The target is the E9imm peptide from Actinomycetes, possibly a single domain of a larger protein. Its binding site combines acidic helical surfaces with an aromatic patch and an adjoining loop.

Target sequence: MGDHEALGRDELVGIVRQLQEAKGTEQEQDRLLEVLLANVPDPNVSDLIYWPVSTLTPEEIVDRALAYRPFTL

Starting minibinder, 74 residues: LSRRKLLIYRVVRAMRRAVIALKEEYRGMGVSPEFIVDLAMELAWEELSPEERRVFKEIEPQLYKLFVNQLRKQ

Co-folded model of the target and the binder:
């Protein structure tokens, strides 16, 4: 049903692609980044986009961000 | 998202736009990655607000290294 609207993987990939392309206003880009941060467990996903150690595709970034595991106790 | 990180990401976006445009402009001319990044930094600087310029100066060496390395790896 439409009552539960979580962003799926394809939607997150689209957001990351838009962020990597740096198109649109700074406010639009900031909003997209906030949406991404709210929808993945990795609190540092923005660094994969803006400060990467290596070049990553949008798919790779999303898959890493969704697979993020905080340290184990 | 901290204010500082927001400003850093805005600086990075300005750099990305500049590098993309300069790569196209100088395509086929055999210019070095360093040449592109030096010029991109001049172009990005002109787009930046005073707050963003302060951050730009703080991270300039890392910003240079980041973009030169990305261009070399393609």
């Amino acid at each position: 049903m439409g009552d539960h609207e979580a962003l799926g993987r394809d939607e997150l990939v689209g957001i990351v692609r838009q962020l990597q392309e740096a198109k649109g206003t700074e406010q639009e880009q900031d909003r997209l980044l906030e949406v991404l941060l709210a929808n993945v467990p990795d609190p540092n996903v923005s660094d994969l986009i803006y400060w990467p150690v290596s070049t990553l595709t949008p798919e790779e970034i999303v898959d890493r961000a969704l697979a993020y595991r905080p340290f184990t106790l | 998202l901290s204010r500082r990180k927001l400003l850093i990401y805005r600086v990075v976006r300005a750099m990305r736009r500049a590098v993309i445009a300069l790569k196209e402009e100088y395509r086929g001319m055999g210019v070095s990655p360093e040449f592109i990044v030096d010029l991109a930094m001049e172009l990005a600087w002109e787009e930046l607000s005073p707050e963003e310029r302060r951050v730009f100066k703080e991270i300039e060496p890392q910003l240079y290294k980041l973009f030169v390395n990305q261009l070399r790896k393609q």

The binder's first helix faces target Glu26, Asp30, Asp47 and Tyr50, while its third helix rests against target Trp51. All structures and binding effects here come from computation rather than experiment. Each step is compared with the template, the best design up to that point.

Q: Would you expect Gln70Glu to loosen the binder's hold on the target?

A: No, the predicted hold is about the same, so the template stays. Either side chain in helix 3 only grazes target Pro52, and glutamate also brushes Thr55. Elsewhere, binder Leu6 loses its contact with target Asp30 at no evident cost.

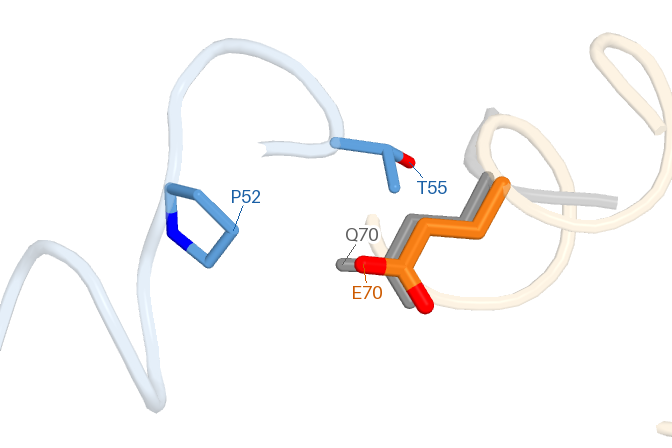
Gln70Glu is shown with the old side chain in gray, the new one in orange, and target Pro52 and Thr55 in blue. In every panel, a dashed line is a polar contact in that particular model; the discussion ignores those that don't recur across predictions.

Q: Suppose Leu6Phe is present. Does the design become a poorer binder?

A: No, it is predicted to be about as good, and leucine stays. Both residues lie against target Asp30, so the larger ring appears to add little.

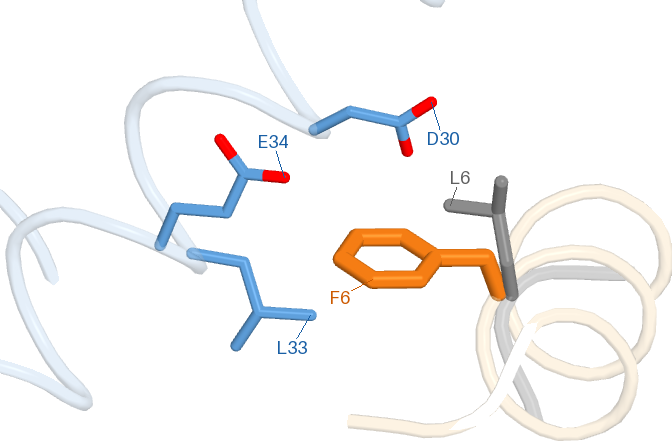
Leu6Phe is shown with target Asp30, Leu33 and Glu34.

Q: Indicate whether Arg10Trp with Val12Thr raises, lowers or preserves binding.

A: The pair greatly lowers predicted binding and is dropped. In the template, binder Arg10 touches target Glu26 and forms a salt bridge with Asp30, while binder Val12 nestles against target Tyr50 and Trp51. The variant cannot be placed reliably. The lost charge, the bulky ring or the new hydroxyl could each be responsible.

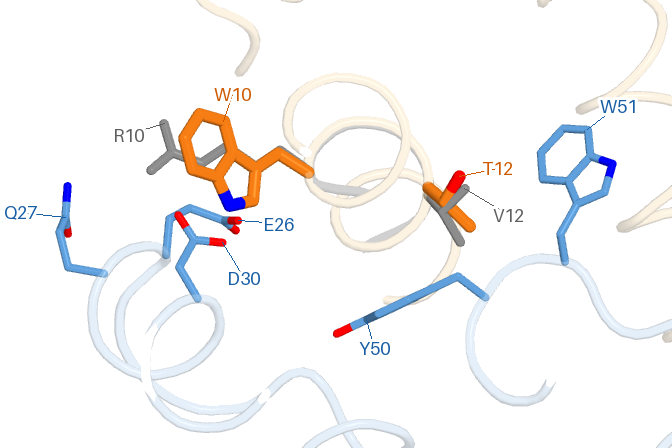
Arg10Trp and Val12Thr are overlaid on the template's pose beside target Glu26, Asp30, Tyr50 and Trp51.

Q: Is the Lys73Glu variant expected to keep, gain or lose binding?

A: It is expected to gain binding and becomes the template. Lysine, near the end of helix 3, only skims target Val53. Glutamate hydrogen-bonds to the backbone and side chain of target Thr55, suggesting that this loop suits a hydrogen-bond acceptor.

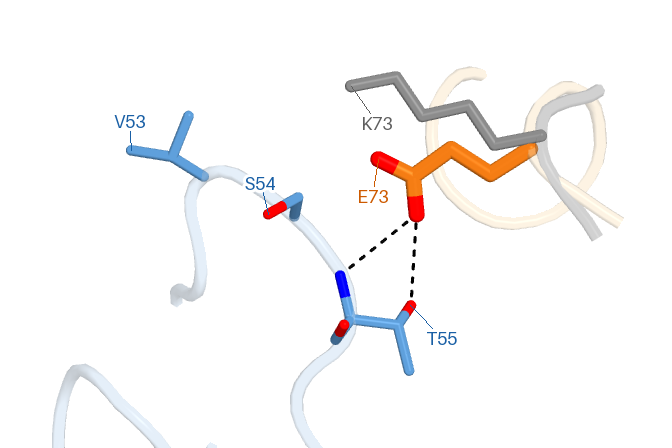
Lys73Glu is shown with target Val53, Ser54 and Thr55.

Q: Imagine a binder that differs from the template only by Arg13Tyr. How does its affinity compare?

A: Predicted affinity is far lower, so arginine stays. From helix 1, Arg13 forms salt bridges with target Glu26 and Asp30, lies against Ala22, Gln29 and Tyr50, and hydrogen-bonds to Tyr50. The variant has no dependable pose, probably because a neutral, rigid ring cannot sustain this network.

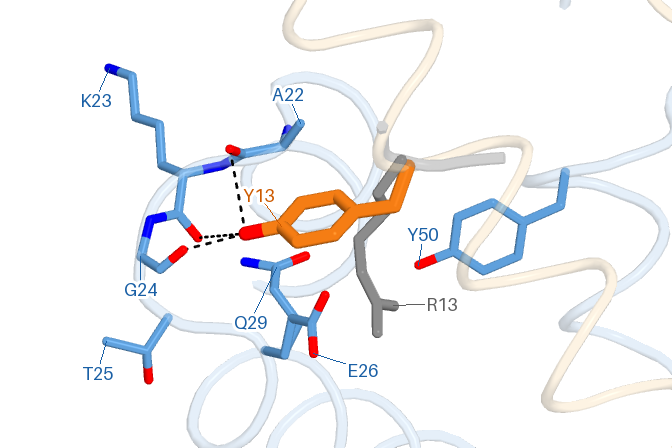
Arg13Tyr is shown with target Ala22, Glu26, Gln29 and Tyr50.

Q: How does Tyr9His look for binding?

A: Promising: predicted binding improves, and the mutation joins the template. Tyrosine contacts target Leu33, Ser46 and Tyr50 and hydrogen-bonds to Ser46 and Asp47. Histidine retains the Leu33 and Tyr50 packing and the Ser46 bond, while binder Arg16 gains a bond to the backbone of target Gln20. The smaller ring may let helix 1 settle better.

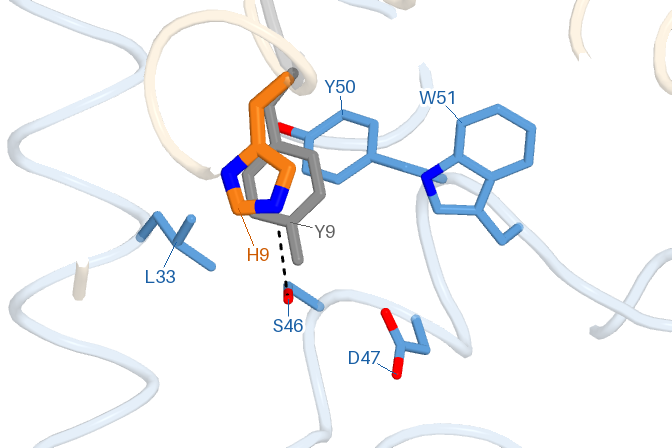
Tyr9His is shown with target Leu33, Ser46, Asp47 and Tyr50.

Q: Would you expect Lys5Ile to loosen the binder's hold?

A: Yes, the predicted hold loosens sharply, so lysine stays. Early in helix 1, Lys5 forms a salt bridge with target Asp47. Isoleucine cannot pair with that acid, which may explain why no trustworthy pose emerges.

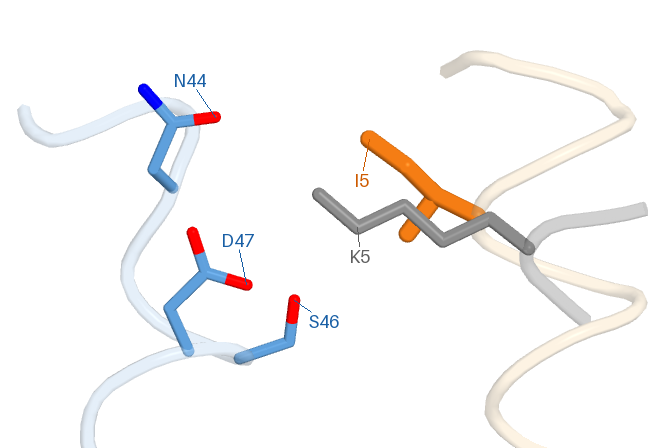
Lys5Ile is shown with target Asn44, Ser46 and Asp47.

Q: Suppose Arg10Lys and Arg16Gln are both present. Is this a poorer binder?

A: Yes, it is predicted to be poorer, and neither is kept. Lys10 forms salt bridges with target Glu26 and Asp30, but Gln16 trades arginine's bonds to the backbone of target Gln20 and Ile49 for contact with Ala22. Binder His9 and Arg13 lose packing against target Leu33 and Ala22 respectively, while binder Leu66 gains target Pro52. The lost backbone bonds are a plausible cause, though neither mutation is isolated.

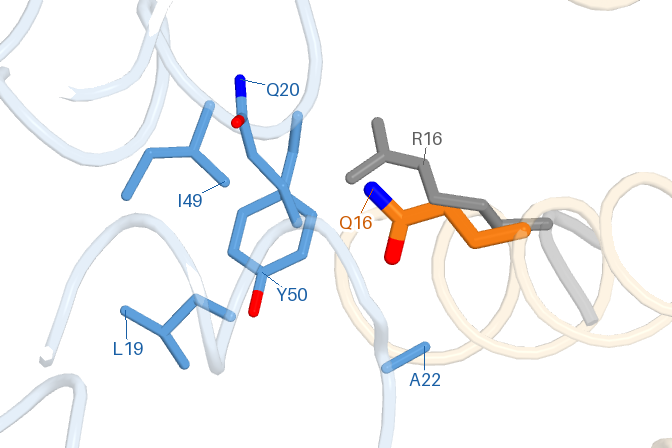
Arg16Gln is shown with target Gln20, Ala22 and Ile49.

Q: Indicate whether Arg10Pro raises, lowers or preserves binding.

A: It lowers predicted binding and is dropped. Proline loses the salt bridge to target Asp30 and scarcely reaches Glu26. It may also distort helix 1, which would fit binder His9 losing its contacts with target Leu33 and Ser46. New packing between binder Leu66 and target Pro52 does not compensate.

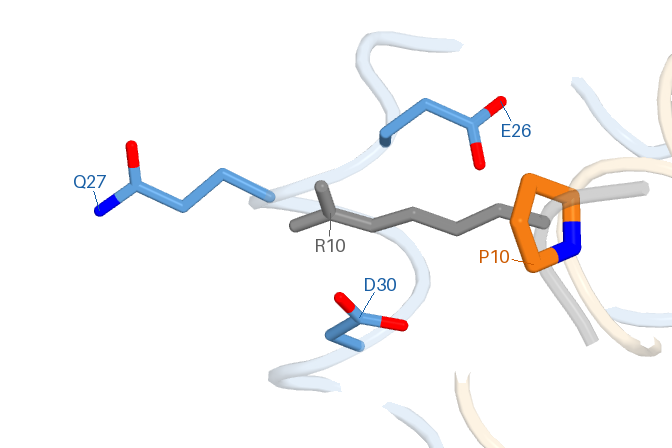
Arg10Pro is shown with target Glu26, Gln27 and Asp30.

Q: Is a variant with Arg16Tyr and Arg17Lys expected to keep, gain or lose binding?

A: It is expected to lose heavily, so the template stands. Binder Arg16 bonds to the backbone of target Gln20 and Ile49, and binder Arg17 pairs with target Glu26. The variant's placement is uncertain, and this step cannot divide the blame.

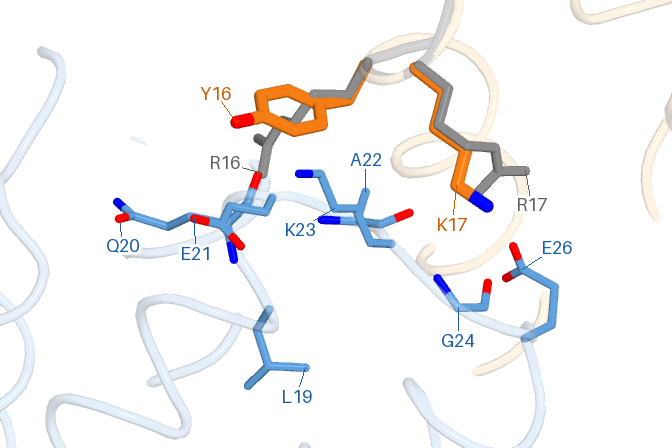
Arg16Tyr and Arg17Lys are overlaid on the template's pose beside target Gln20, Ala22 and Glu26.

Q: Imagine the template with Glu47Leu and Glu73Lys. How does its affinity compare?

A: Predicted affinity is far lower, and both glutamates stay. Restoring Lys73 removes the bonds to target Thr55 and contact with Ser54. Binder Arg10 and Arg13 also lose packing against target Glu26 and Ala22 respectively. Binder position 47, in helix 2, makes no lasting target contact with either side chain, but could contribute indirectly.

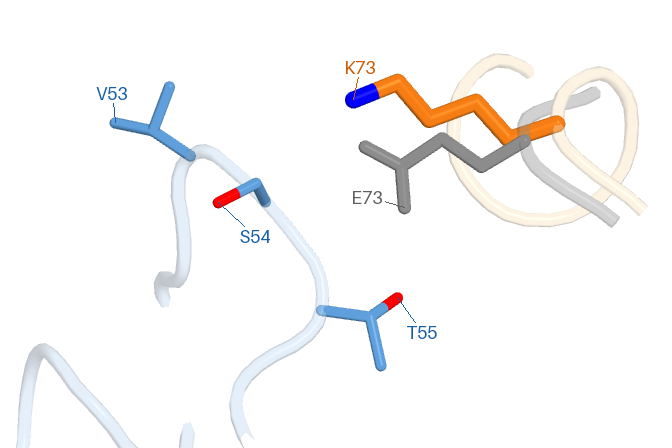
Glu73Lys is shown with target Val53, Ser54 and Thr55.

Q: How does Ile59Trp look for binding?

A: Poor: predicted binding deteriorates, so isoleucine stays. Both side chains reach from helix 3 to target Trp51, so the contacts alone do not explain the loss.

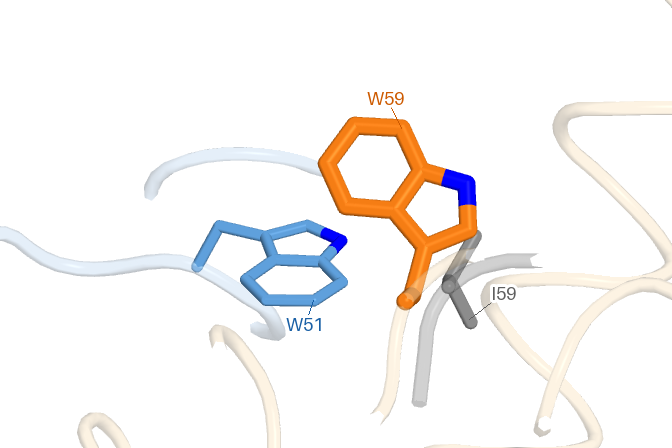
Ile59Trp is shown with target Trp51.

Q: Would you expect Arg13Tyr to loosen the hold now that the template carries His9 and Glu73?

A: Yes, the predicted hold is again far looser, and the mutation is dropped. No reliable pose emerges, suggesting that His9 cannot make up for arginine's links to target Glu26, Asp30 and Tyr50.

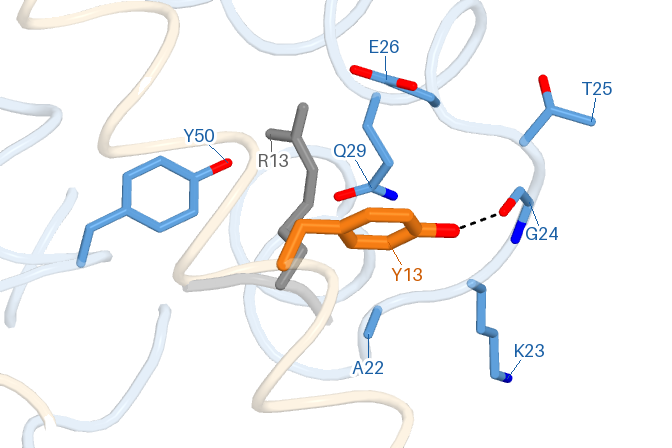
Arg13Tyr is shown beside target Ala22, Glu26, Gln29 and Tyr50.

Q: Suppose Arg16Tyr is present alone. Is this a poorer binder?

A: Yes, it is predicted to be far poorer, with no settled pose, so arginine stays. This mutation is thus damaging even without Arg17Lys. Tyrosine probably cannot match arginine's reach and hydrogen-bond donors at the backbone of target Gln20 and Ile49.

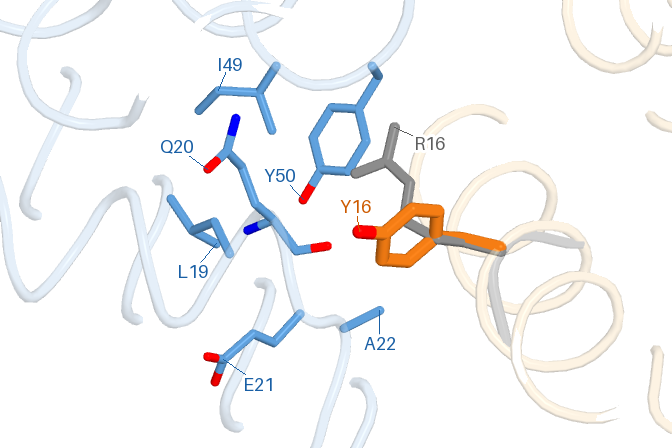
Arg16Tyr is overlaid on the template's pose beside target Gln20, Ile49 and Tyr50.

Q: Indicate whether Ile8Glu with Glu60Asp raises, lowers or preserves binding.

A: The pair raises predicted binding and enters the template. In helix 1, Ile8 rests against target Trp51, which Glu8 merely brushes. Position 60 in helix 3 has no persistent target contact before or after, and binder His9 loses its packing against target Leu33. These contacts do not explain the gain, and neither mutation can be credited alone.

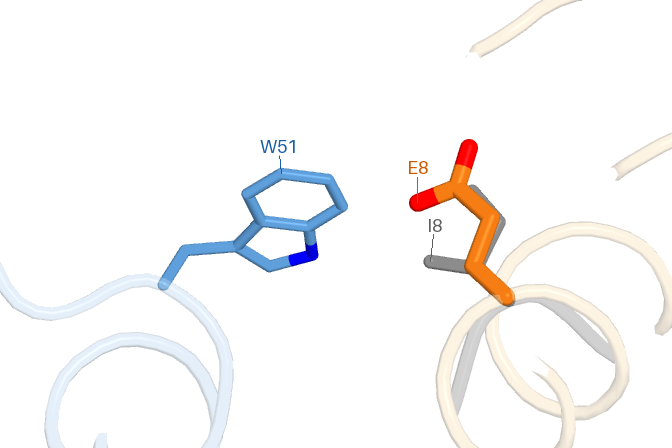
Ile8Glu is shown with target Trp51.

Q: Is the Arg13Lys variant expected to keep, gain or lose binding?

A: It is expected to lose a great deal, so arginine stays. Lysine retains the salt bridge to target Glu26 and packing against Ala22 and Tyr50, and hydrogen-bonds to Gln29. However, the Asp30 bridge and Tyr50 hydrogen bond disappear. Binder Arg16 gains contact with target Tyr50, while binder Arg17 loses packing against target Ala22. Charge alone seems insufficient without arginine's broad, branched tip.

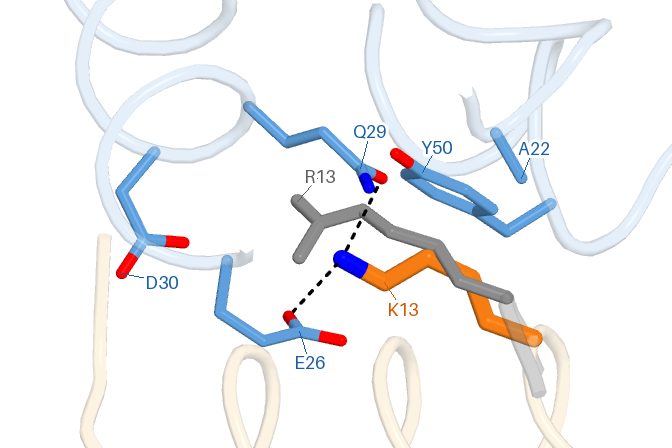
Arg13Lys is shown with target Glu26, Gln29, Asp30 and Tyr50.

The best design overall carries Ile8Glu, Tyr9His, Glu60Asp and Lys73Glu. It is predicted to bind far better than the start, with a confidently modelled interface.

Final sequence: LSRRKLLEHRVVRAMRRAVIALKEEYRGMGVSPEFIVDLAMELAWEELSPEERRVFKEIDPQLYKLFVNQLREQ

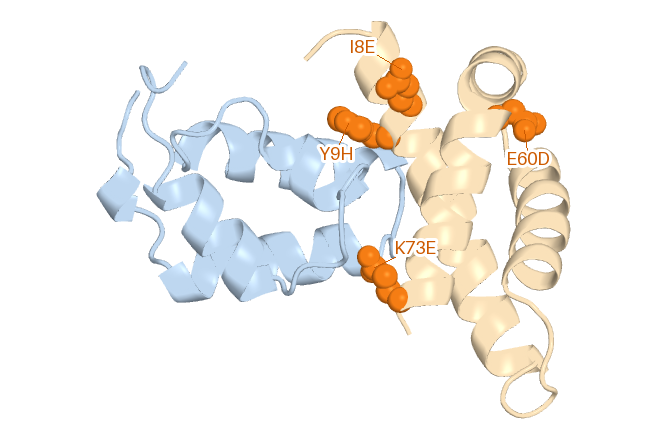
The final complex shows the target in pale blue and the binder in pale orange, with side chains that differ from the start as orange spheres.

The predictions favor a first helix that presents positive charges to the target's acids: binder Lys5 to Asp47, Arg10 to Asp30, Arg17 to Glu26, and Arg13 to both Glu26 and Asp30. They also favor binder Arg16 for bonding to the target backbone, and histidine over tyrosine at position 9, beside target Tyr50. Binder Val12, Ile59, Gln62, Leu63 and Leu66 supply mostly aliphatic packing around target Trp51, and binder Glu73 hydrogen-bonds to target Thr55. Binder Glu8 and Asp60 are favored as a pair, for unclear reasons, while positions 6 and 70 tolerate the mutations tried.

In the binder, the predictions argue against replacing Arg13, even with lysine, and against isoleucine at 5, proline at 10, tyrosine at 16, tryptophan at 59 and lysine at 73.